# A minibinder against a cupin type-2 domain-containing protein

The starting design is a 92-residue minibinder that lays two helices across the strands of its target, a cupin type-2 domain-containing protein.

Target sequence: MISFRDDRPNVHLVYDAPGIRAALFCLKAGQVVEPHVAPMNVLMTVVRGHGWILMGEDGELPVEAGSLVACRPDEPHGMRAPKDTDLVVLAVISAAPHPAH

Starting design: EKVKEYKVKYIDKDGNTQSMTVEETDSKVTIYAKLDDDPGGLTILIVVVFLGLMKGKEVDVDIESDDKEYKKRVKKLVKTLKKIVKEVKEMQ

Computed backbone of the complex, before any changes:
């Protein structure tokens, strides 16, 4: 399940259903998933290694195995592996809940 | 061995507050969850399972659901999370 690509971050779906996806992001040393915005909640759990969760204008957050980071739909999110070690992140991407009345 | 019990709350797709019960010991995490094909509930389940596994604990999940196929998919997902963590530990 954990595997890497030389040319770009390797992304592997481990769950895919209406309203929710879970994907394993495997970054070799030095690789980056550039920050982007999506209309989804994104919860990132660091599986192995250390690195940074990228938050666009909010900067970057150092993380390590066991770290948990939540991003709301309007919040940029990305990730960066350091130049000397790999980073593995499990991302849970889910639809925002309907407004309560 | 001490047993700690707590609830983890989430907002469901209808905006209602729901919860899961977690029993945790030094060696094991057991999660009792009534799930009804709710992305928020499943997200929380994934996180609690994963964190327990990363702490080196045995993780059991007791899923209550009327949707037999959903229950199967969730059980398969939990097995996949266990395989991922096992792979990580074997890489060290």
């Amino acid at each position: 399940m954990i595997s890497f690509r030389d040319d770009r971050p390797n992304v592997h779906l481990v769950y895919d259903a209406p309203g929710i996806r879970a994907a394993l992001f495997c970054l070799k040393a030095g690789q980056v998933v550039e920050p982007h915005v999506a209309p989804m909640n994104v919860l990132m759990t660091v599986v192995r290694g250390h690195g940074w969760i990228l938050m666009g204008e909010d900067g970057e957050l150092p993380v390590e195995a066991g770290s948990l980071v939540a991003c709301r739909p309007d919040e940029p999110h990305g990730m960066r592996a350091p130049k000397d070690t790999d980073l593995v992140v499990l991302a849970v991407i889910s639809a925002a809940p309907h407004p309560a009345h | 061995e001490k047993v700690k019990e707590y609830k983890v709350k989430y907002i469901d797709k209808d905006g209602n507050t729901q919860s899961m019960t977690v029993e945790e010991t030094d060696s094991k995490v057991t999660i009792y969850a009534k799930l009804d094909d709710d992305p928020g509930g499943l997200t929380i389940l994934i996180v609690v399972v994963f964190l327990g596994l990363m702490k080196g604990k045995e993780v059991d999940v007791d899923i209550e659901s009327d949707d037999k196929e959903y229950k199967k998919r969730v059980k398969k997902l939990v097995k996949t999370l266990k395989k991922i963590v096992k792979e990580v530990k074997e890489m060290q």

Helix 1 covers a largely hydrophobic surface that includes target I20, L43, V47, L68 and V92. Helix 2 runs from target Y15 and V14 to target M1, I2 and R48. All structures and binding effects here are computed, and none is measured. Each candidate is made from, and compared with, the best design so far, called the reference.

## T43→A

Binder T43, in helix 1, rests against target L43 and V92. What is the verdict on T43→A?

It is predicted to be beneficial, and the candidate becomes the reference. A43 only grazes the target, while binder F50, L51 and I84 gain contacts with target L90, G66 and V14, respectively. Removing a hydroxyl and some bulk may let the helix settle better on this nonpolar patch.

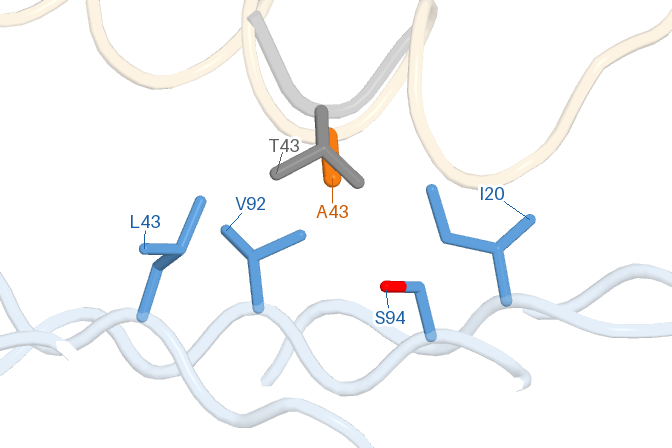
T43→A, with the old side chain gray, the new one orange, and target I20, L43, V92 and S94 blue. The close-ups each come from a single predicted structure, whose polar contacts are dashed; the text follows the consensus of the predictions, so the two can differ.

## F50→W and I84→G

Binder F50 in helix 1 contacts target T45, V47 and L90, and binder I84 in helix 2 contacts target M1, V14 and L24. Do F50→W and I84→G leave binding better or worse?

Far worse, by prediction. W50 loses target T45, and G84 makes no lasting contact. Glycine probably leaves a cavity and loosens the helix, though tryptophan's bulk may also contribute.

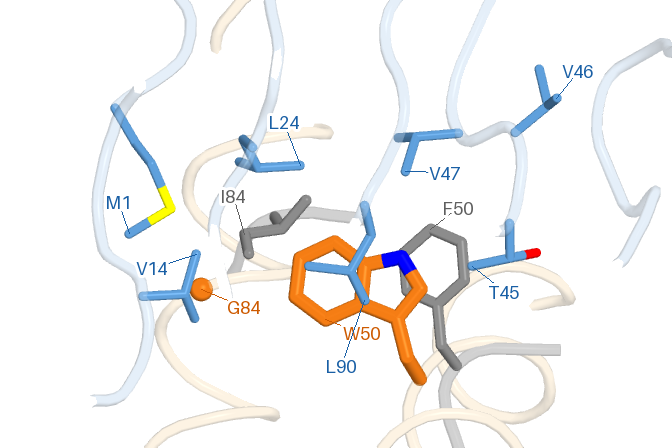
F50→W and I84→G with target M1, V14, L24, T45, V47 and L90.

## G40→Q

Binder G40, in helix 1, has no lasting target contact. How would you summarise the effect of G40→Q?

Predicted binding is essentially unaltered, so the reference stays. Q40 hydrogen-bonds to target N41 and S94, perhaps merely replacing bonds to water.

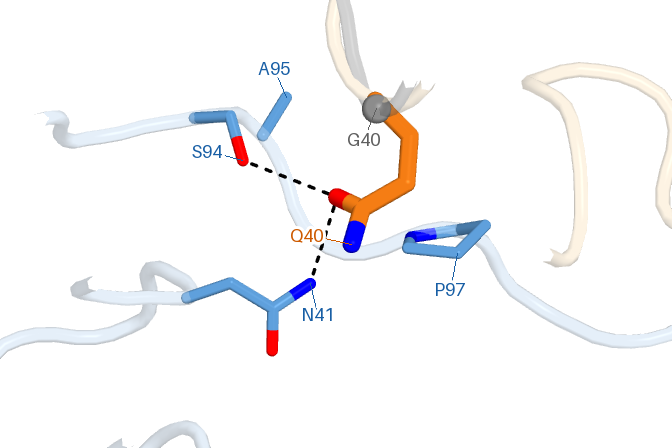
G40→Q with target N41, S94, A95 and P97.

## V47→L and L77→Y

Binder V47 in helix 1 meets target L43 and L68, while binder L77 in helix 2 meets target Y15. What is the verdict on V47→L with L77→Y?

Strongly detrimental, the prediction says. The binder cannot be placed reliably, so there are no new contacts to interpret. Either larger side chain might crowd the interface.

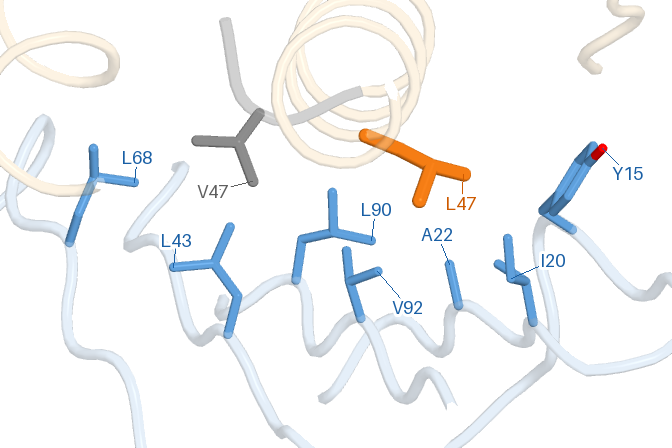
V47→L with target residues including L43, L68 and V92.

## E87→I and M91→H

In helix 2, binder E87 hydrogen-bonds to the backbone of target M1 and I2, and binder M91 lies against target I2 and R48. Is binding better or worse with E87→I and M91→H?

It is predicted to be far worse. The hydrogen bonds vanish, both new residues only skim the target, and binder V88 loses target I2. The pair seems to loosen the hold on the target's N-terminus.

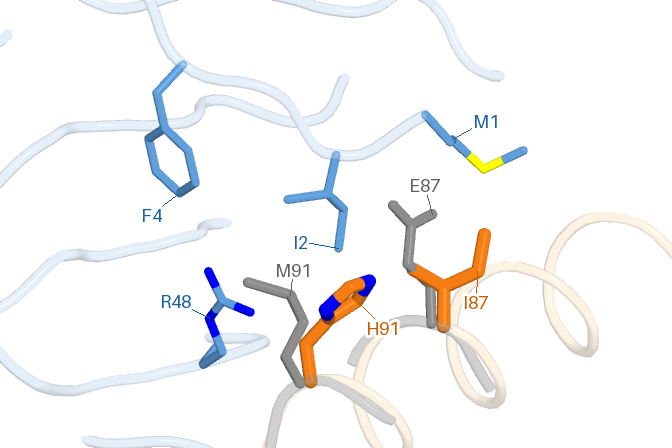
E87→I and M91→H with target M1, I2, F4 and R48.

## F50→H and R73→L

Binder F50 covers target T45, V47 and L90, and binder R73 in helix 2 brushes target Y15. What is the binding consequence of F50→H with R73→L?

Modelled binding is greatly reduced. Yet H50 keeps its neighbours and hydrogen-bonds to target T45, while L73 settles against target Y15. The contacts do not explain the loss, though burying polar histidine could be costly.

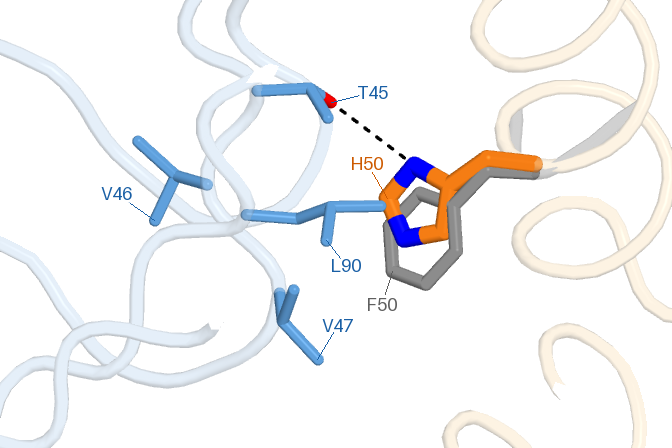
F50→H with target T45, V46, V47 and L90.

## I11→D, M54→D and R73→S

Binder I11 in strand 1 touches target P97, binder M54 in helix 1 touches target V47, and binder R73 brushes target Y15. What is the verdict on I11→D, M54→D and R73→S?

They are predicted to be strongly detrimental. All three new residues make only glancing contact. Short, charged aspartates are probably poor partners for proline and valine.

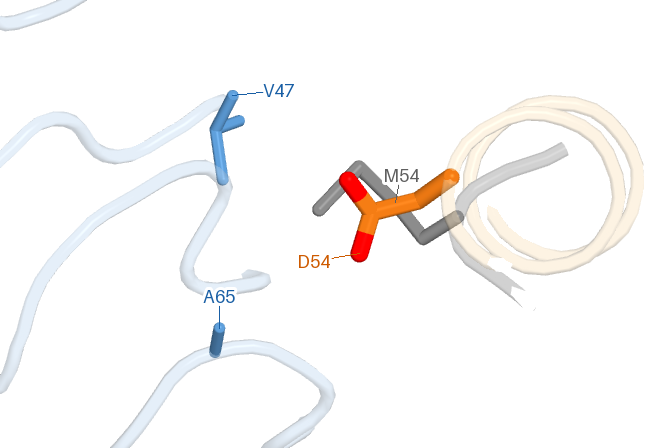
M54→D with target V47 and A65.

## I46→L and I84→F

Binder I46 in helix 1 sits on target V92, and binder I84 among target M1, V14 and L24. Do I46→L and I84→F leave binding better or worse?

Far worse in the prediction, with no dependable bound arrangement. Phenylalanine may be too large, or leucine the wrong shape, but neither is tested alone.

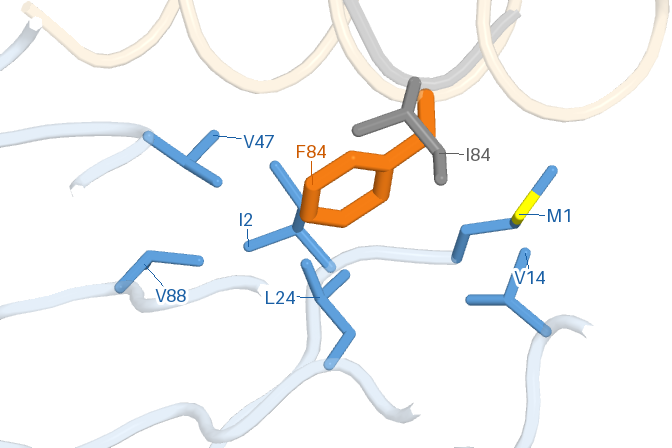
I84→F, laid onto the earlier design's pose, with target residues including M1, V14 and L24.

## G40→Q and F50→V

Binder G40 has no steady partner, while binder F50 covers target T45, V47 and L90. How would you summarise G40→Q with F50→V?

Predicted binding is enhanced, and both mutations enter the reference. Q40 hydrogen-bonds to the backbone of target A95 and touches target P97. V50 makes only light contact, but binder L51 reaches target T45, and the backbone of binder V88 hydrogen-bonds to target R48.

Since G40→Q alone is neutral, F50→V appears to make the difference, possibly in cooperation with it. A smaller hydrophobic residue may let its neighbours approach the target.

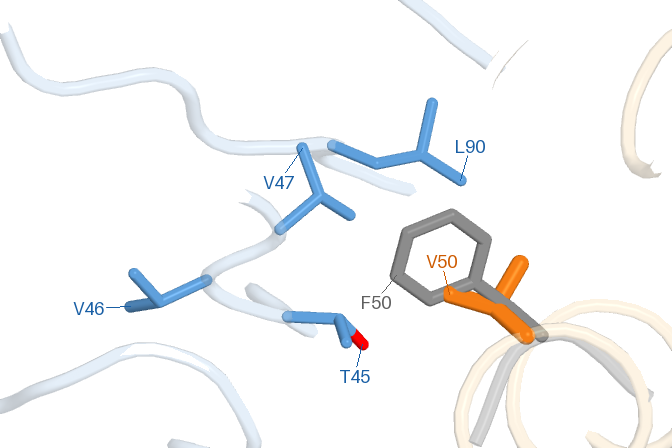
F50→V with target T45, V46, V47 and L90.

## D14→Q and L77→K

Binder D14, in a loop, grazes target H98 and P99, and binder L77 leans on target Y15. What is the verdict on D14→Q with L77→K?

Detrimental, as modelled. Q14 has no steady partner and K77 still meets target Y15, but binder I84 loses target M1, as does a hydrogen bond from binder E87. Charge at position 77 may shift helix 2.

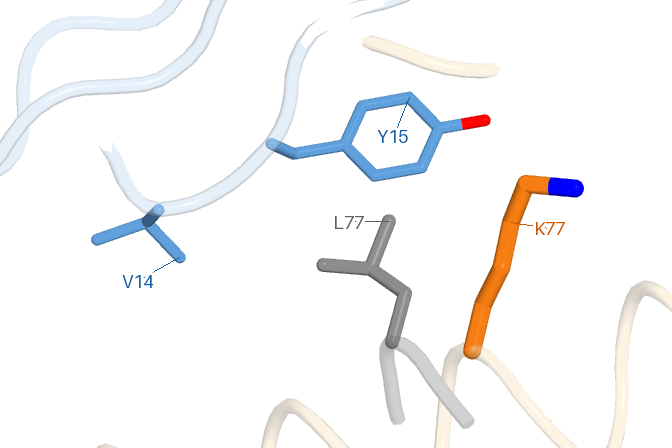
L77→K with target V14 and Y15.

## K7→F

Binder K7, in strand 1, makes no lasting target contact. Does K7→F leave binding better or worse?

Neither; predicted binding looks about equal, and the mutation is not kept. F7 also lies away from the target.

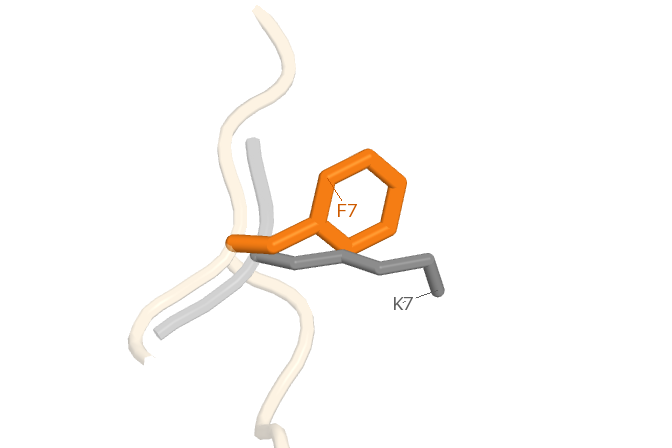
K7→F, with no target residue close enough to draw.

## L42→E and E87→F

Binder L42 in helix 1 touches target Y15 and I20, and binder E87 hydrogen-bonds to target M1 and I2. What is the binding consequence of L42→E with E87→F?

Computed binding is about unaltered, and the reference stays. E42 loses target I20, but both it and binder R73 hydrogen-bond to target Y15. F87 gives up the backbone bonds yet stays against target I2. Gains and losses may cancel.

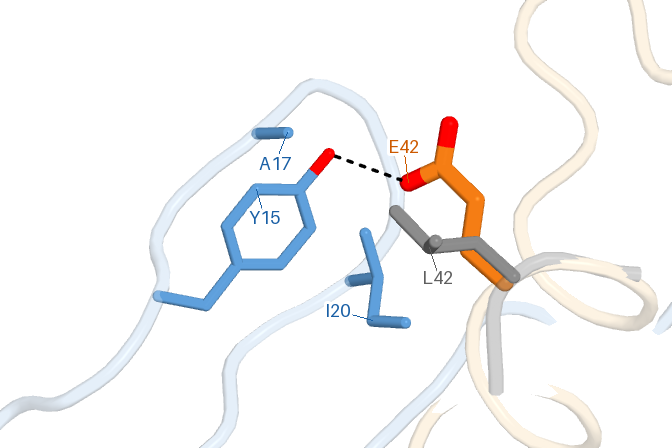
L42→E with target Y15, A17 and I20.

## Y6→R

Binder Y6, in strand 1, has no steady target partner. What is the verdict on Y6→R?

Neutral by prediction, so it is not kept. R6 also stays clear of the target. Binder Q40 loses its bond to target A95, among other shifts, suggesting that this bond is dispensable.

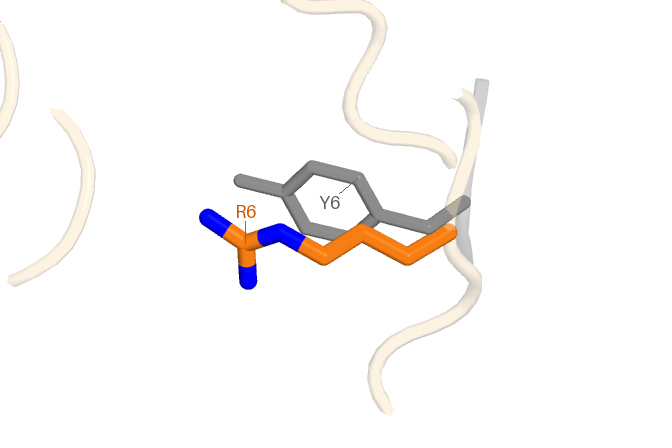
Y6→R, with no target residue near enough to show.

## L42→P, L77→K and I84→T

Binder L42 and L77 both meet target Y15, with L42 also touching target I20, and binder I84 contacts target M1, V14 and L24. Is binding better or worse with L42→P, L77→K and I84→T?

It is predicted to be far worse. P42 only grazes target I20, and T84 retains just target L24, although K77 hydrogen-bonds to target Y15. Lost hydrophobic contact and a helix distorted by proline are both plausible causes.

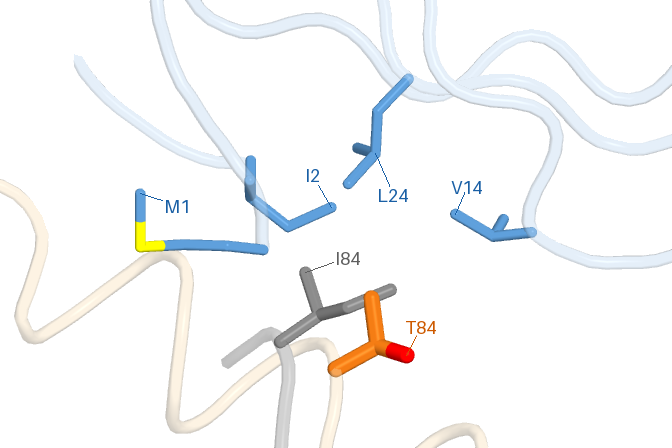
I84→T with target M1, I2, V14 and L24.

## G15→N and V47→F

Binder G15 in strand 2 brushes target H98, and binder V47 meets target L43 and L68. How would you summarise G15→N with V47→F?

Predicted binding is reduced. N15 still only brushes target H98. F47 adds target T45 and V92 to its contacts, while binder L51 loses target T45. The ring may crowd its neighbour, though the mutations are not separated.

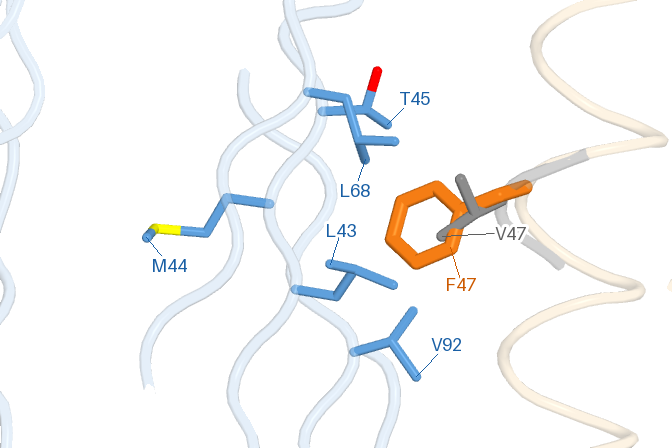
V47→F with target L43, M44, T45, L68 and V92.

## D14→Y and L77→I

Binder D14 grazes target H98 and P99, and binder L77 leans on target Y15. What is the verdict on D14→Y with L77→I?

Neutral, as computed, and the reference stays. Binder Y14 finds no lasting partner, while I77 keeps target Y15. Isoleucine probably supplies much the same nonpolar surface as leucine.

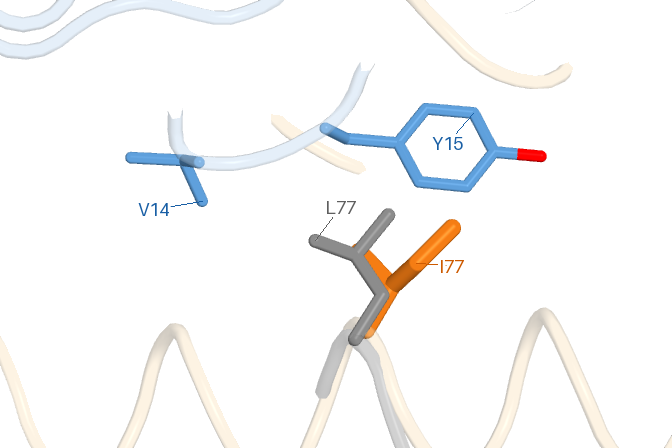
L77→I with target V14 and Y15.

## K68→P

Binder K68, in helix 2, has no steady target contact. Does K68→P leave binding better or worse?

Neither; modelled binding is about equal, so the mutation is not kept. P68 is also off the interface, and proline may be tolerated because it comes early in the helix.

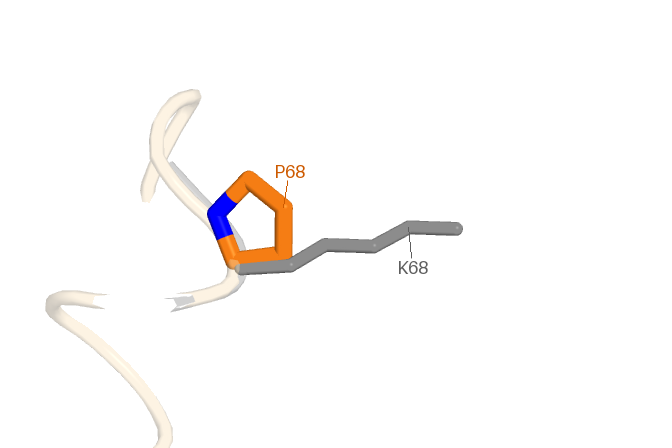
K68→P, with no target residue within drawing range.

## D26→E, M54→L and R73→E

Binder D26 lies in a loop without target contact, binder M54 touches target V47 and A65, and binder R73 brushes target Y15. What is the binding consequence of D26→E, M54→L and R73→E?

Predicted binding is enhanced, and all three enter the reference. E73 lies against target Y15 and hydrogen-bonds to it, L54 keeps target V47, and E26 remains uninvolved. A carboxylate suits tyrosine's hydroxyl, which could explain the gain, but no mutation is isolated.

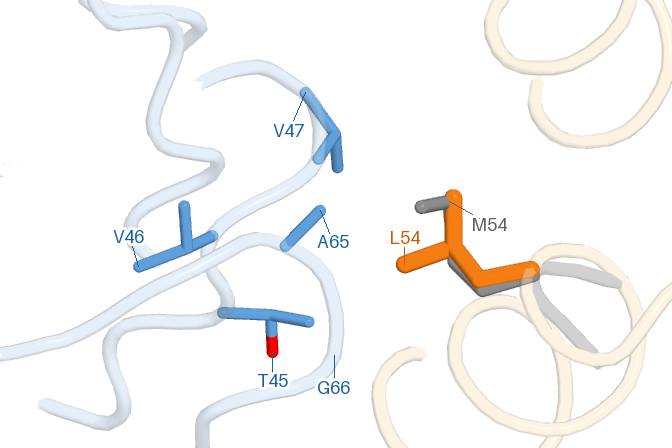
M54→L with target T45, V46, V47, A65 and G66.

## S19→A

Binder S19, in strand 2, has no lasting target contact. What is the verdict on S19→A?

It is predicted to be neutral, and the reference stays. Alanine likewise makes no contact.

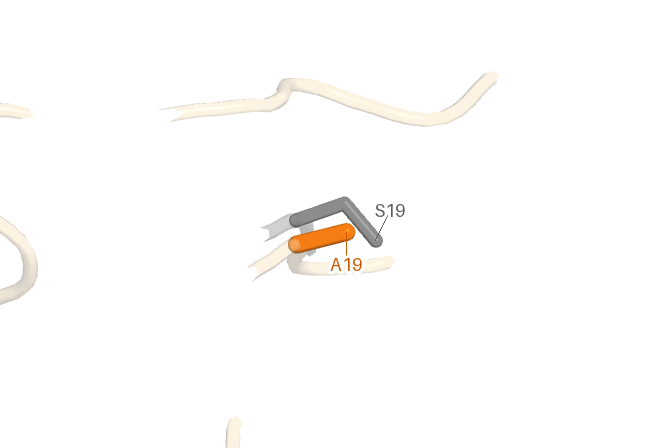
S19→A, with no target residue close enough to appear.

## What this target wants from a binder

The best design carries D26→E, G40→Q, T43→A, F50→V, M54→L and R73→E. It is predicted to bind far better than the start, with a confidently modelled interface.

Final design: EKVKEYKVKYIDKDGNTQSMTVEETESKVTIYAKLDDDPQGLAILIVVVVLGLLKGKEVDVDIESDDKEYKKEVKKLVKTLKKIVKEVKEMQ

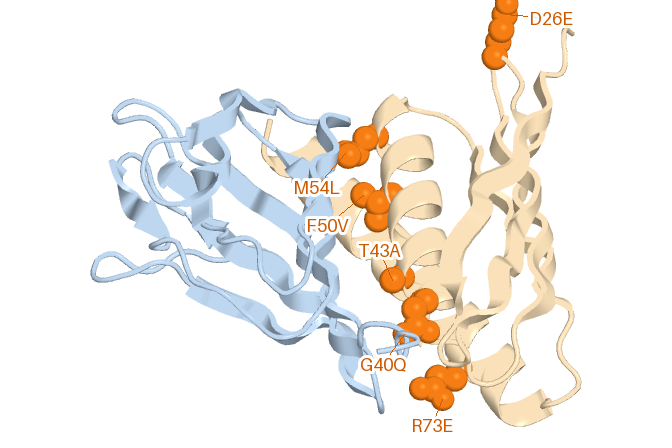
The final complex, with the target pale blue, the binder pale orange and side chains that differ from the start as orange spheres.

Along helix 1, the predictions favor medium-sized aliphatic residues: binder L42 against target Y15 and I20, binder I46 against target V92, binder V47 and L51 around target L68, and binder L54 against target V47. Small nonpolar residues suit binder positions 43 and 50, even though they make less contact themselves.

Along helix 2, they favor binder I84 among target M1, V14 and L24, with binder E87, V88 and M91 holding the target's N-terminus. Target Y15 appears well served by leucine or isoleucine at binder position 77 and a nearby hydrogen-bond acceptor such as binder E73. Outside the helices, binder I11 covers target P97.

The warnings come from combined mutations, so individual blame is uncertain. The predictions disfavor candidates with larger residues at binder position 47, tryptophan or histidine at 50, aspartate at 11 and 54, proline at 42, lysine at 77, or glycine, threonine or phenylalanine at 84. Single mutations away from the interface change little, and extra contacts alone do not ensure stronger predicted binding.